User: Which surface of the target, a PilT domain protein from Cyanophyceae, does this nanobody cover?

Target: MSSCFVLDASAILALLNNESGADRVQFVLEEATCFMSVVNWSEVARKLVSKGQAVKPVAESLQAVGLEFKSFDYSLAVATAQIEAPPLSLGDRACLSLAAKLGAIALSADQIWLTFNTGMTVELIR

Starting binder: QLQLVETGGGLVKPGGSLRLSCVVSGFSIRSGMMAWVRQAPGKELEWVSSIRAIVDLTYYEDSVKGRFTISTDNAKNTLYLQMSSLKPEDTAVYYCARLDPGTNLILYWGQGTQVTVSS

Here is the predicted structure of the unmutated complex.
Amino acid sequence: MSSCFVLDASAILALLNNESGADRVQFVLEEATCFMSVVNWSEVARKLVSKGQAVKPVAESLQAVGLEFKSFDYSLAVATAQIEAPPLSLGDRACLSLAAKLGAIALSADQIWLTFNTGMTVELIR
Amino acid sequence: QLQLVETGGGLVKPGGSLRLSCVVSGFSIRSGMMAWVRQAPGKELEWVSSIRAIVDLTYYEDSVKGRFTISTDNAKNTLYLQMSSLKPEDTAVYYCARLDPGTNLILYWGQGTQVTVSS
């Protein structure tokens, strides 16, 4: 299988909080090549900090199952700006631009993603 | 056949310790969210602790934080609850459970093991 996924914050939070779709996220992490923009990781890490949980052990556990964090460099910042903006957050656009760069499927829980045809493949976990 | 078998309960004095075990067959404890729940006589079922083993992320009810530790042995497909500084209020039947994503309803649970904290 050559499937490649880029996970946004909502997908990882669903896994961590046992939300609907958590088992799909776990399956993808175990069976496919998975990436996450550090922009989206920062969103997850913020939630962990707010609950008093240590960020590093969670990051290490995710990396151990194969998740690779990707830096957000100047090239990605420009690509991110070029994605149609009105309903999408910076985090959404960072995830989509990384997915486009890698030829990957963007994995999310946010249904607003289905309203855009950017030429990228998106999958909702729920 | 799906089966969760809890063991390790017993009678213990206040301040004592017990380790509960739950041997699971028919599914992997790594595949989702596992939990310990308990029911004291005449009381509603109460969530105690949860773990998602793949990310080793643990959660605890406030009254047991710092006293109880949930863990797994994935090779033995076994869930544990290490209980210390036990109080009479911890007296209950303890159940090992698999939680449904989203609803957090119990999909599967075992027969339970009695923990009694008494002088």
């Amino acid at each position: 299988m050559s499937s490649c996924f880029v996970l946004d914050a909502s997908a990882i939070l669903a896994l961590l909080n046992n939300e609907s779709g958590a088992d799909r996220v776990q399956f993808v992490l175990e069976e496919a090549t998975c990436f996450m923009s550090v922009v989206n990781w920062s969103e997850v890490a913020r939630k962990l900090v707010s609950k008093g949980q240590a960020v590093k052990p969670v990051a290490e556990s995710l990396q151990a199952v194969g998740l690779e964090f990707k830096s957000f460099d100047y090239s990605l910042a420009v690509a991110t700006a070029q994605i149609e903006a009105p309903p999408l957050s910076l985090g959404d656009r960072a995830c989509l631009s990384l997915a486009a760069k890698l030829g990957a499927i963007a994995l999310s829980a946010d249904q607003i993603w289905l309203t855009f045809n950017t030429g990228m493949t998106v999958e909702l976990i729920r | 056949q799906l089966q969760l078998v809890e063991t390790g309960g017993g009678l213990v004095k206040p301040g004592g310790s017990l380790r509960l075990s739950c041997v699971v067959s028919g599914f992997s404890i790594r595949s989702g969210m596992m939990a310990w729940v308990r029911q004291a006589p005449g009381k509603e079922l109460e969530w105690v602790s949860s773990i998602r083993a793949i990310v080793d992320l643990t959660y605890y009810e406030d009254s047991v934080k710092g006293r109880f530790t949930i863990s797994t042995d994935n090779a033995k497909n076994t869930l544990y609850l290490q209980m210390s500084s036990l109080k009479p209020e911890d007296t209950a039947v303890y159940y090992c459970a698999r939680l449904d994503p989203g609803t957090n309803l119990i999909l599967y649970w075992g027969q339970g093991t009695q923990v009694t904290v008494s002088s």

Expert: It covers a mostly helical patch. Target L15, L16, L62 and V65 offer hydrophobic surface to the binder's CDR2 loop, target D23, Q26 and E30 form a polar stretch near CDR1 and CDR2, and a target loop presents N18 to CDR3. Numbering is sequential along each chain, not an antibody scheme. All structures and binding changes here are computed, not measured. Each design is built from the best one so far, called the reference, and compared with it.

User: What does R52Y/R98Y in the binder do to binding?

Expert: Decline, and the predicted drop is large. Binder R52 lies against target L15, hydrogen-bonds to its backbone and to N18 and Q26, and forms a salt bridge with D23, which binder R98 only grazes. Tyrosines cannot supply that positive charge, but the variant has no reliable modelled placement, and neither mutation can be blamed alone.

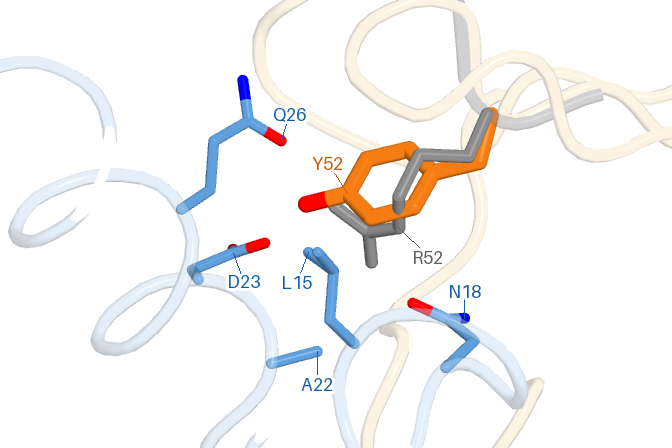
R52Y laid onto the reference pose near target L15, N18, A22, D23 and Q26, with the old side chain gray, the new one orange and target residues blue. Throughout, dashed lines are the polar contacts of just the one model drawn; the description keeps to bonds found in a majority of the models.

User: Does R52L/V55I gain affinity?

Expert: Yes, predicted affinity improves, and this design becomes the reference. Binder L52 gives up arginine's polar bonds but stays against target L15. Binder I55 keeps the backbone hydrogen bond to target S61 and extends its packing from L62 to S61 and V65. Binder R30 also gains a salt bridge with target E30. Fuller hydrophobic contact may outweigh the lost bonds, though the mutations' shares are not separated.

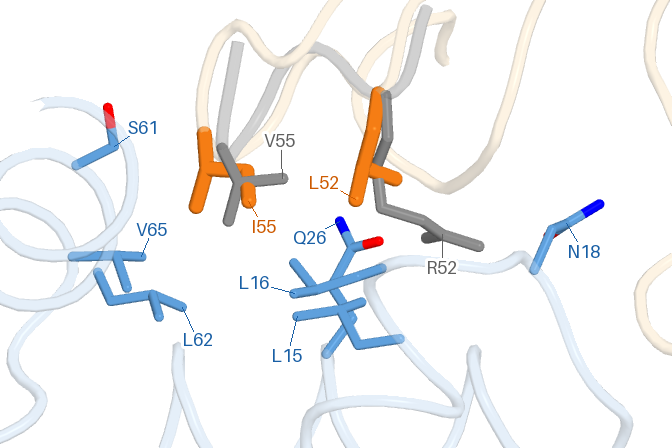
R52L/V55I with target L15, L16, N18, Q26, S61, L62 and V65.

User: Does the M33K variant bind more tightly than the reference?

Expert: No, it is predicted to bind far less tightly. Binder M33 rests against target N18, and with lysine no dependable complex emerges. The side chains are similar in length, so the likely cost is placing a charge where a neutral group fits.

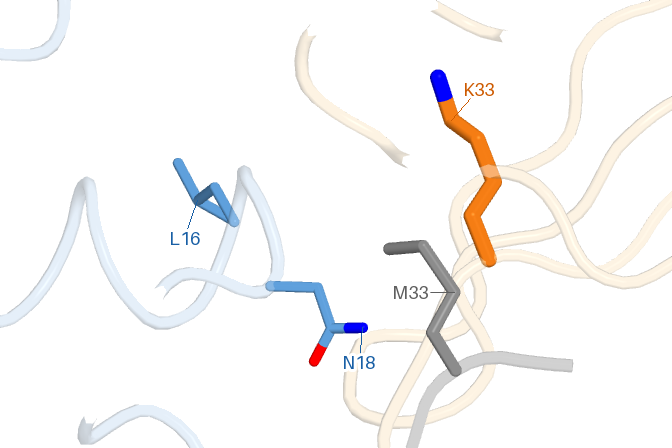
M33K beside target L16 and N18.

User: Assess whether I54S damages binding.

Expert: It does; modelled binding suffers badly. Binder I54 nestles against target Q26, E30 and V65, whereas the serine variant cannot be placed with confidence. A small polar side chain probably fails to cover the valine and the carbon stems of the other two residues.

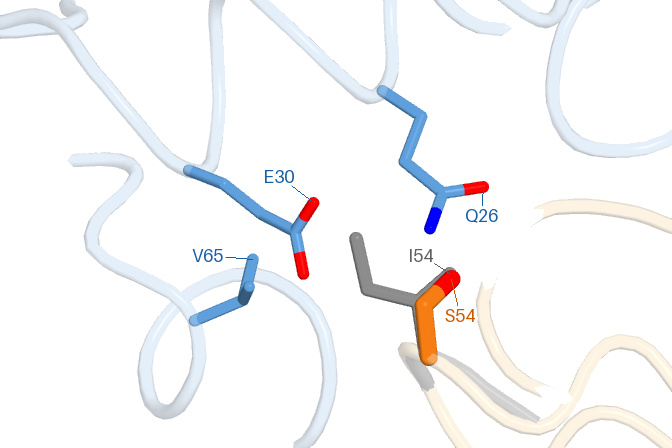
I54S laid onto the reference pose, with target Q26, E30 and V65.

User: Is the I55V/D56S variant a stronger binder?

Expert: No, it is predicted to be weaker. Binder V55 touches target L16, S61 and L62, but lacks isoleucine's V65 contact and the backbone hydrogen bond to S61. Binder S56 brushes target S61, where D56 has no steady partner, and binder L52 picks up target L16. The losses at position 55 plausibly dominate, although D56S may contribute.

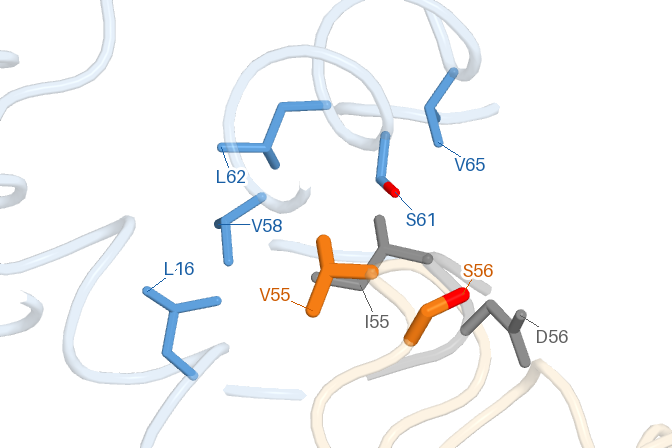
I55V/D56S with target L16, V58, S61, L62 and V65.

User: Would G102A disrupt binding?

Expert: Yes, severe disruption is predicted. Binder G102 makes a backbone-to-backbone hydrogen bond with target N18, and the alanine variant has no trustworthy bound arrangement. Glycine allows close approaches and unusual backbone angles, so even a methyl group may be too much here.

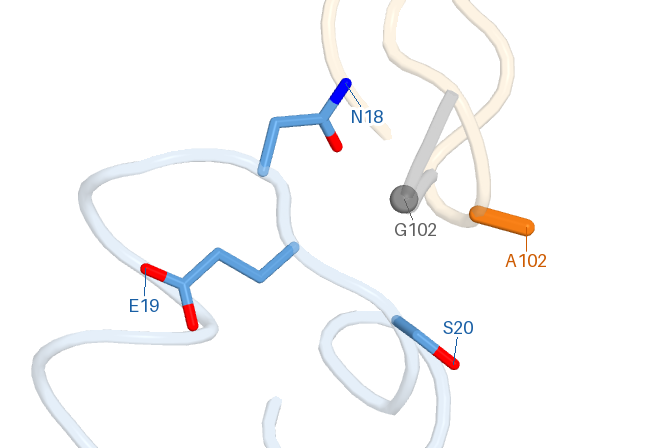
G102A beside target N18, E19 and S20.

User: Give me a verdict on the effect of I55R/Y59R.

Expert: Decline, a steep one in the prediction. In the reference, binder I55 sits against target S61, L62 and V65, and binder Y59 hydrogen-bonds to the backbone of target L16. Where the arginines would settle is uncertain. Charges probably suit this largely hydrophobic area poorly, but either mutation could be responsible.

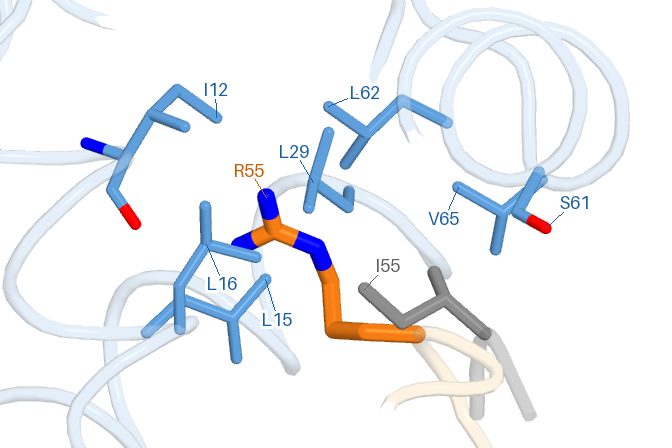
I55R laid onto the reference pose, among target residues including L15, L16, S61, L62 and V65.

User: Is R30F/P101Y a gain-of-affinity pair?

Expert: No, it sharply reduces computed affinity. Binder R30 has a backbone hydrogen bond to target Q26 and a salt bridge with E30, while binder P101 skims target N18, E19, S20 and A22. The new contacts cannot be assigned. Phenylalanine removes the charge and tyrosine replaces a compact, rigid loop residue, so both are plausible causes.

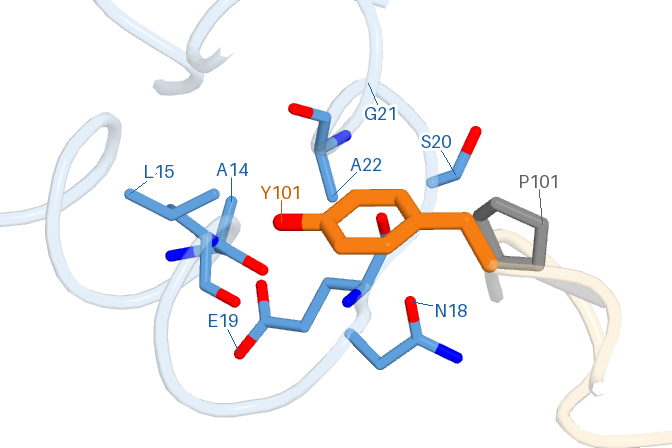
P101Y laid onto the reference pose, near target residues including N18, E19, S20 and A22.

User: Does D100Y make the binder hold on more tightly than the reference?

Expert: No, much less tightly, by prediction. Binder D100 has only a glancing contact with target N18, and the variant finds no convincing position. That contact does not explain so large a loss; perhaps the bulky ring distorts CDR3.

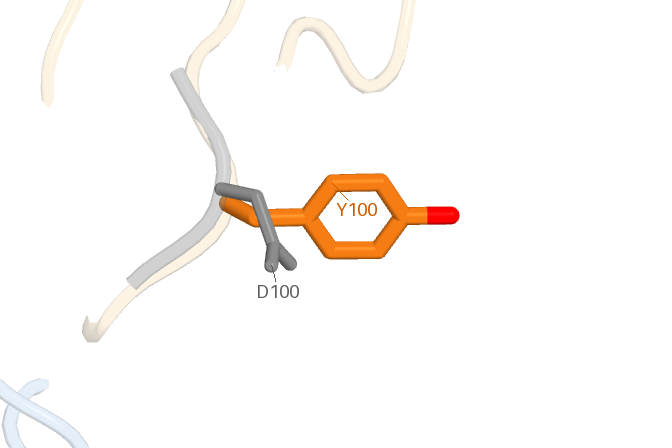
D100Y, with no target residue close enough to draw.

User: Does S31G/G32V damage binding?

Expert: It does; expected binding suffers greatly. Binder S31 and G32 both lie at the edge of contact with target Q26, and the variant's placement is unresolved. Added flexibility at 31 or a branched side chain at 32 could reshape CDR1, though the contacts alone do not show this.

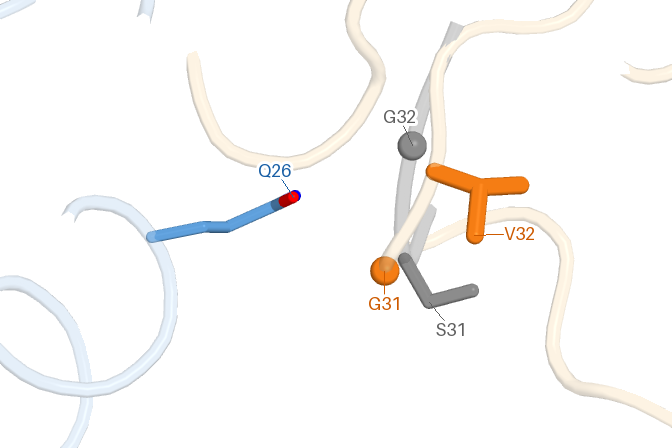
S31G/G32V beside target Q26.

User: Does R30Q/S31T make a stronger binder?

Expert: No, a far weaker one is predicted, with no dependable picture of the complex. Glutamine cannot reproduce the salt bridge from binder R30 to target E30, and threonine adds a branch where binder S31 grazes target Q26. Either change might unsettle CDR1.

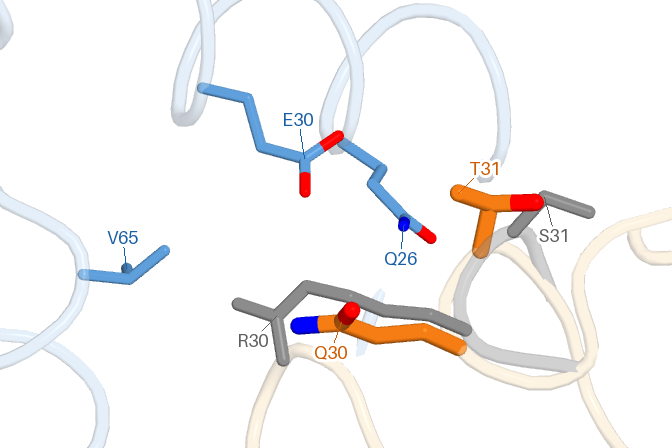
R30Q/S31T laid onto the reference pose, with target Q26, E30 and V65.

User: Would I106P disrupt binding?

Expert: No, it enhances predicted binding and joins R52L/V55I in the reference. Neither isoleucine nor proline at this CDR3 position touches the target steadily, so direct contacts do not explain the gain. Proline restricts the backbone and may help hold the loop in a useful shape.

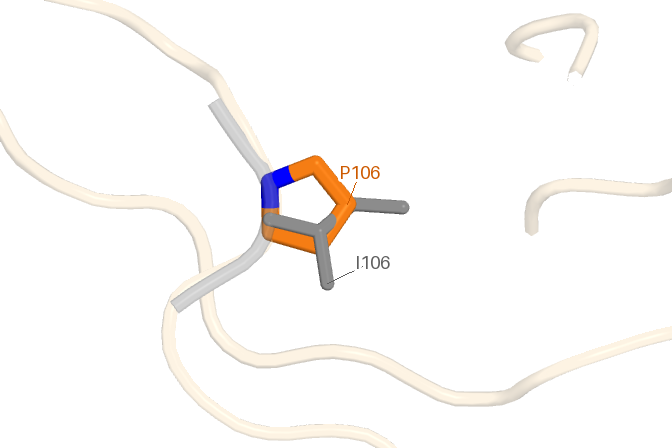
I106P, with no target residue near enough to show.

User: Sum up the binding consequence of G32A.

Expert: Decline, by a wide computed margin. Binder G32 only brushes target Q26, yet the alanine variant cannot be reliably positioned. Taken with the earlier design containing G32V, this suggests that CDR1 needs glycine's small size or backbone freedom here.

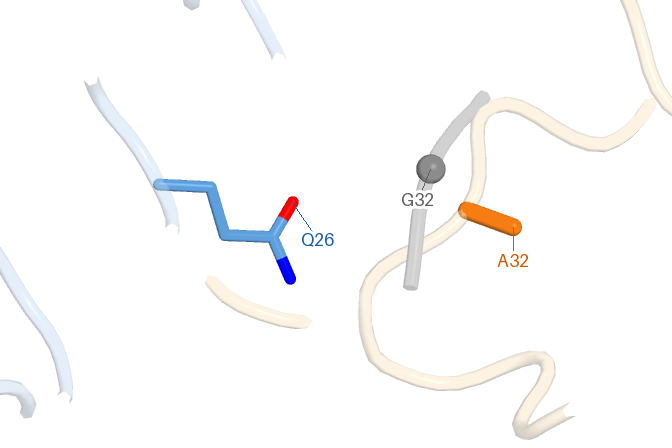
G32A laid onto the reference pose beside target Q26.

User: Does L52V/I55L raise affinity?

Expert: No, it greatly reduces predicted affinity, and the binder sits differently. Binder L52 contacts target L15, whereas V52 meets S61 and V65 instead. Binder L55 lies against target S61, L62 and V65 but lacks the backbone hydrogen bond that I55 makes to S61. All these binder side chains are hydrophobic, so length and branching appear to matter at one or both positions.

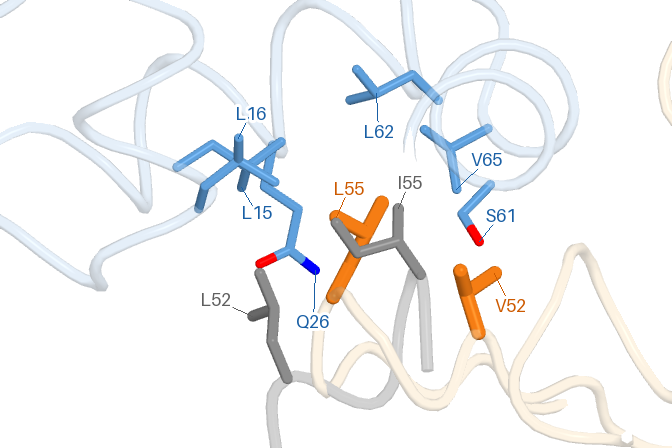
L52V/I55L with target L15, L16, Q26, S61, L62 and V65.

User: Does the S31N/G102E variant bind more tightly than the reference?

Expert: No, far less tightly in the prediction, which leaves its orientation uncertain. Binder S31 lightly touches target D23 and Q26, while binder G102 bonds to the backbone of target N18. Since G102A alone is very damaging, losing that glycine is the likelier cause, and the effect of S31N remains unknown.

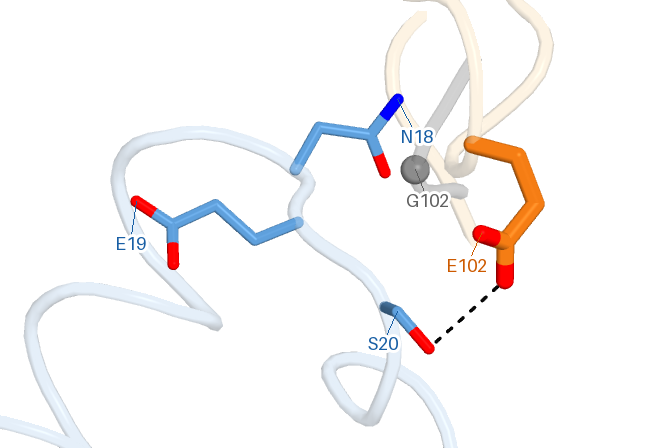
G102E beside target N18, E19 and S20.

User: Assess whether S31Q/D100S harms binding.

Expert: It doesn't; modelled binding improves, and both mutations enter the reference. Binder Q31 hydrogen-bonds to target D23, which serine only grazes, and the backbone of binder G32 gains a hydrogen bond to target Q26. Binder S100, like D100, hardly meets target N18. Glutamine's longer reach is an appealing explanation, but removing the charge at 100 may also help.

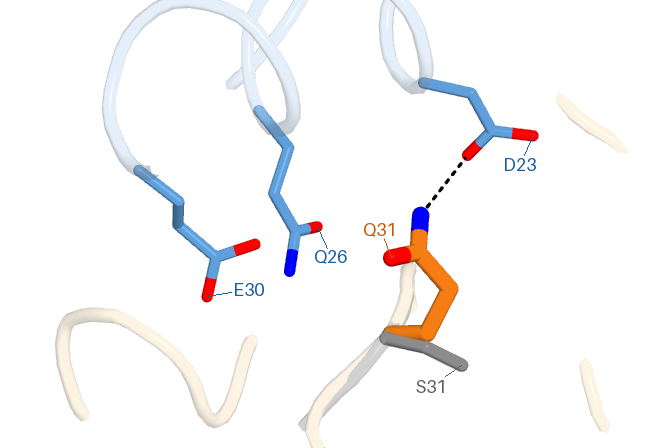
S31Q with target D23, Q26 and E30.

User: Is the L57M/G102Y variant a stronger binder?

Expert: No, it is expected to be much weaker. Binder M57 keeps leucine's contact with target L16 and adds Q53 and V58, but binder Y102 leans on target S20 and loses glycine's backbone bond to N18. Also lost are the salt bridge from binder R98 to target D23 and the hydrogen bonds from binder L99 and N104 to target N18 and N17, respectively.

Binder P101 gains a backbone bond with target S20, and binder R30 a salt bridge with target E30 that the current reference lacks. These additions apparently cannot offset a rearranged CDR3, consistent with the other replacements of G102. L57M cannot be judged separately.

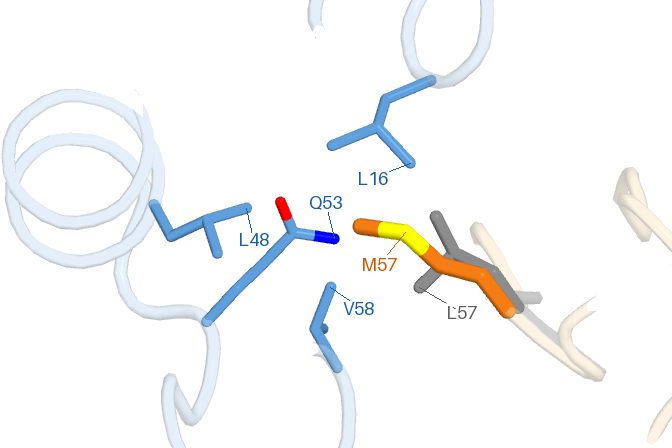
L57M with target L16, L48, Q53 and V58.

User: Would I54S/Y59N disrupt binding?

Expert: Yes, predicted binding is heavily disrupted, with no credible bound arrangement. Serine removes the bulk that binder I54 sets against target Q26, E30 and V65, and asparagine is probably too short to reach the target L16 backbone as binder Y59 does. I54S is very damaging alone, so this says little about Y59N.

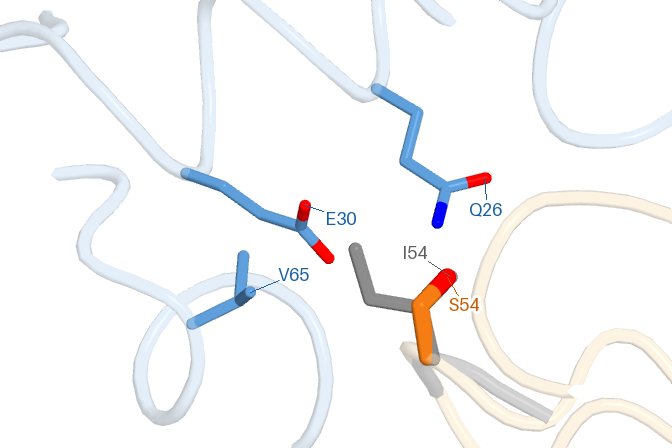
I54S with target Q26, E30 and V65.

User: Which design is best overall?

Expert: The one carrying S31Q/R52L/V55I/D100S/I106P. It is predicted to bind far better than the starting nanobody, and its interface is modelled with confidence.

Final binder: QLQLVETGGGLVKPGGSLRLSCVVSGFSIRQGMMAWVRQAPGKELEWVSSILAIIDLTYYEDSVKGRFTISTDNAKNTLYLQMSSLKPEDTAVYYCARLSPGTNLPLYWGQGTQVTVSS

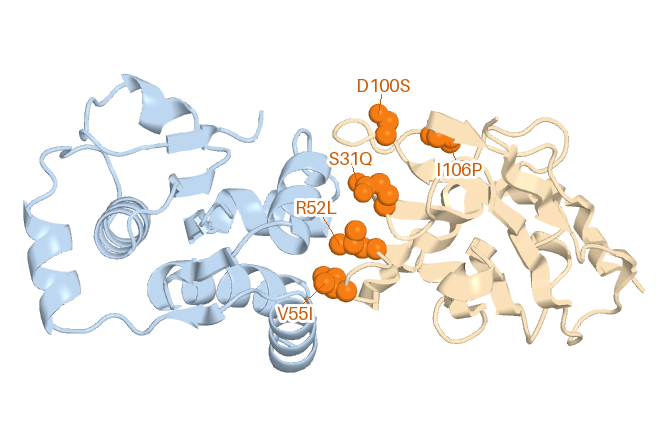
The whole final complex, with the target pale blue, the binder pale orange and side chains that differ from the start as orange spheres.

User: What does this target want from a binder?

Expert: The predictions favor a closely fitted hydrophobic CDR2: binder L52 against target L15 and L16, binder I54 against target Q26, E30 and V65, and binder I55 against target S61 and L62, with its backbone bond intact. Binder L57 and Y59 complete the contact with target L16.

On the polar stretch, they favor binder Q31 and R98 pairing with target D23, while the backbones of binder R30 and G32 bond to target Q26. Around target N18, they favor a neutral binder M33 and hydrogen bonds from binder L99, G102 and N104, with P106 perhaps supporting that loop indirectly.

The clearest things to avoid in the binder are replacing glycine at 32 or 102, lysine at 33, a small polar residue at 54 and a bulky ring at 100. Evidence against changing R30, Y59, R98 or P101, or reshaping L52 and I55, is less direct because it comes only from paired mutations.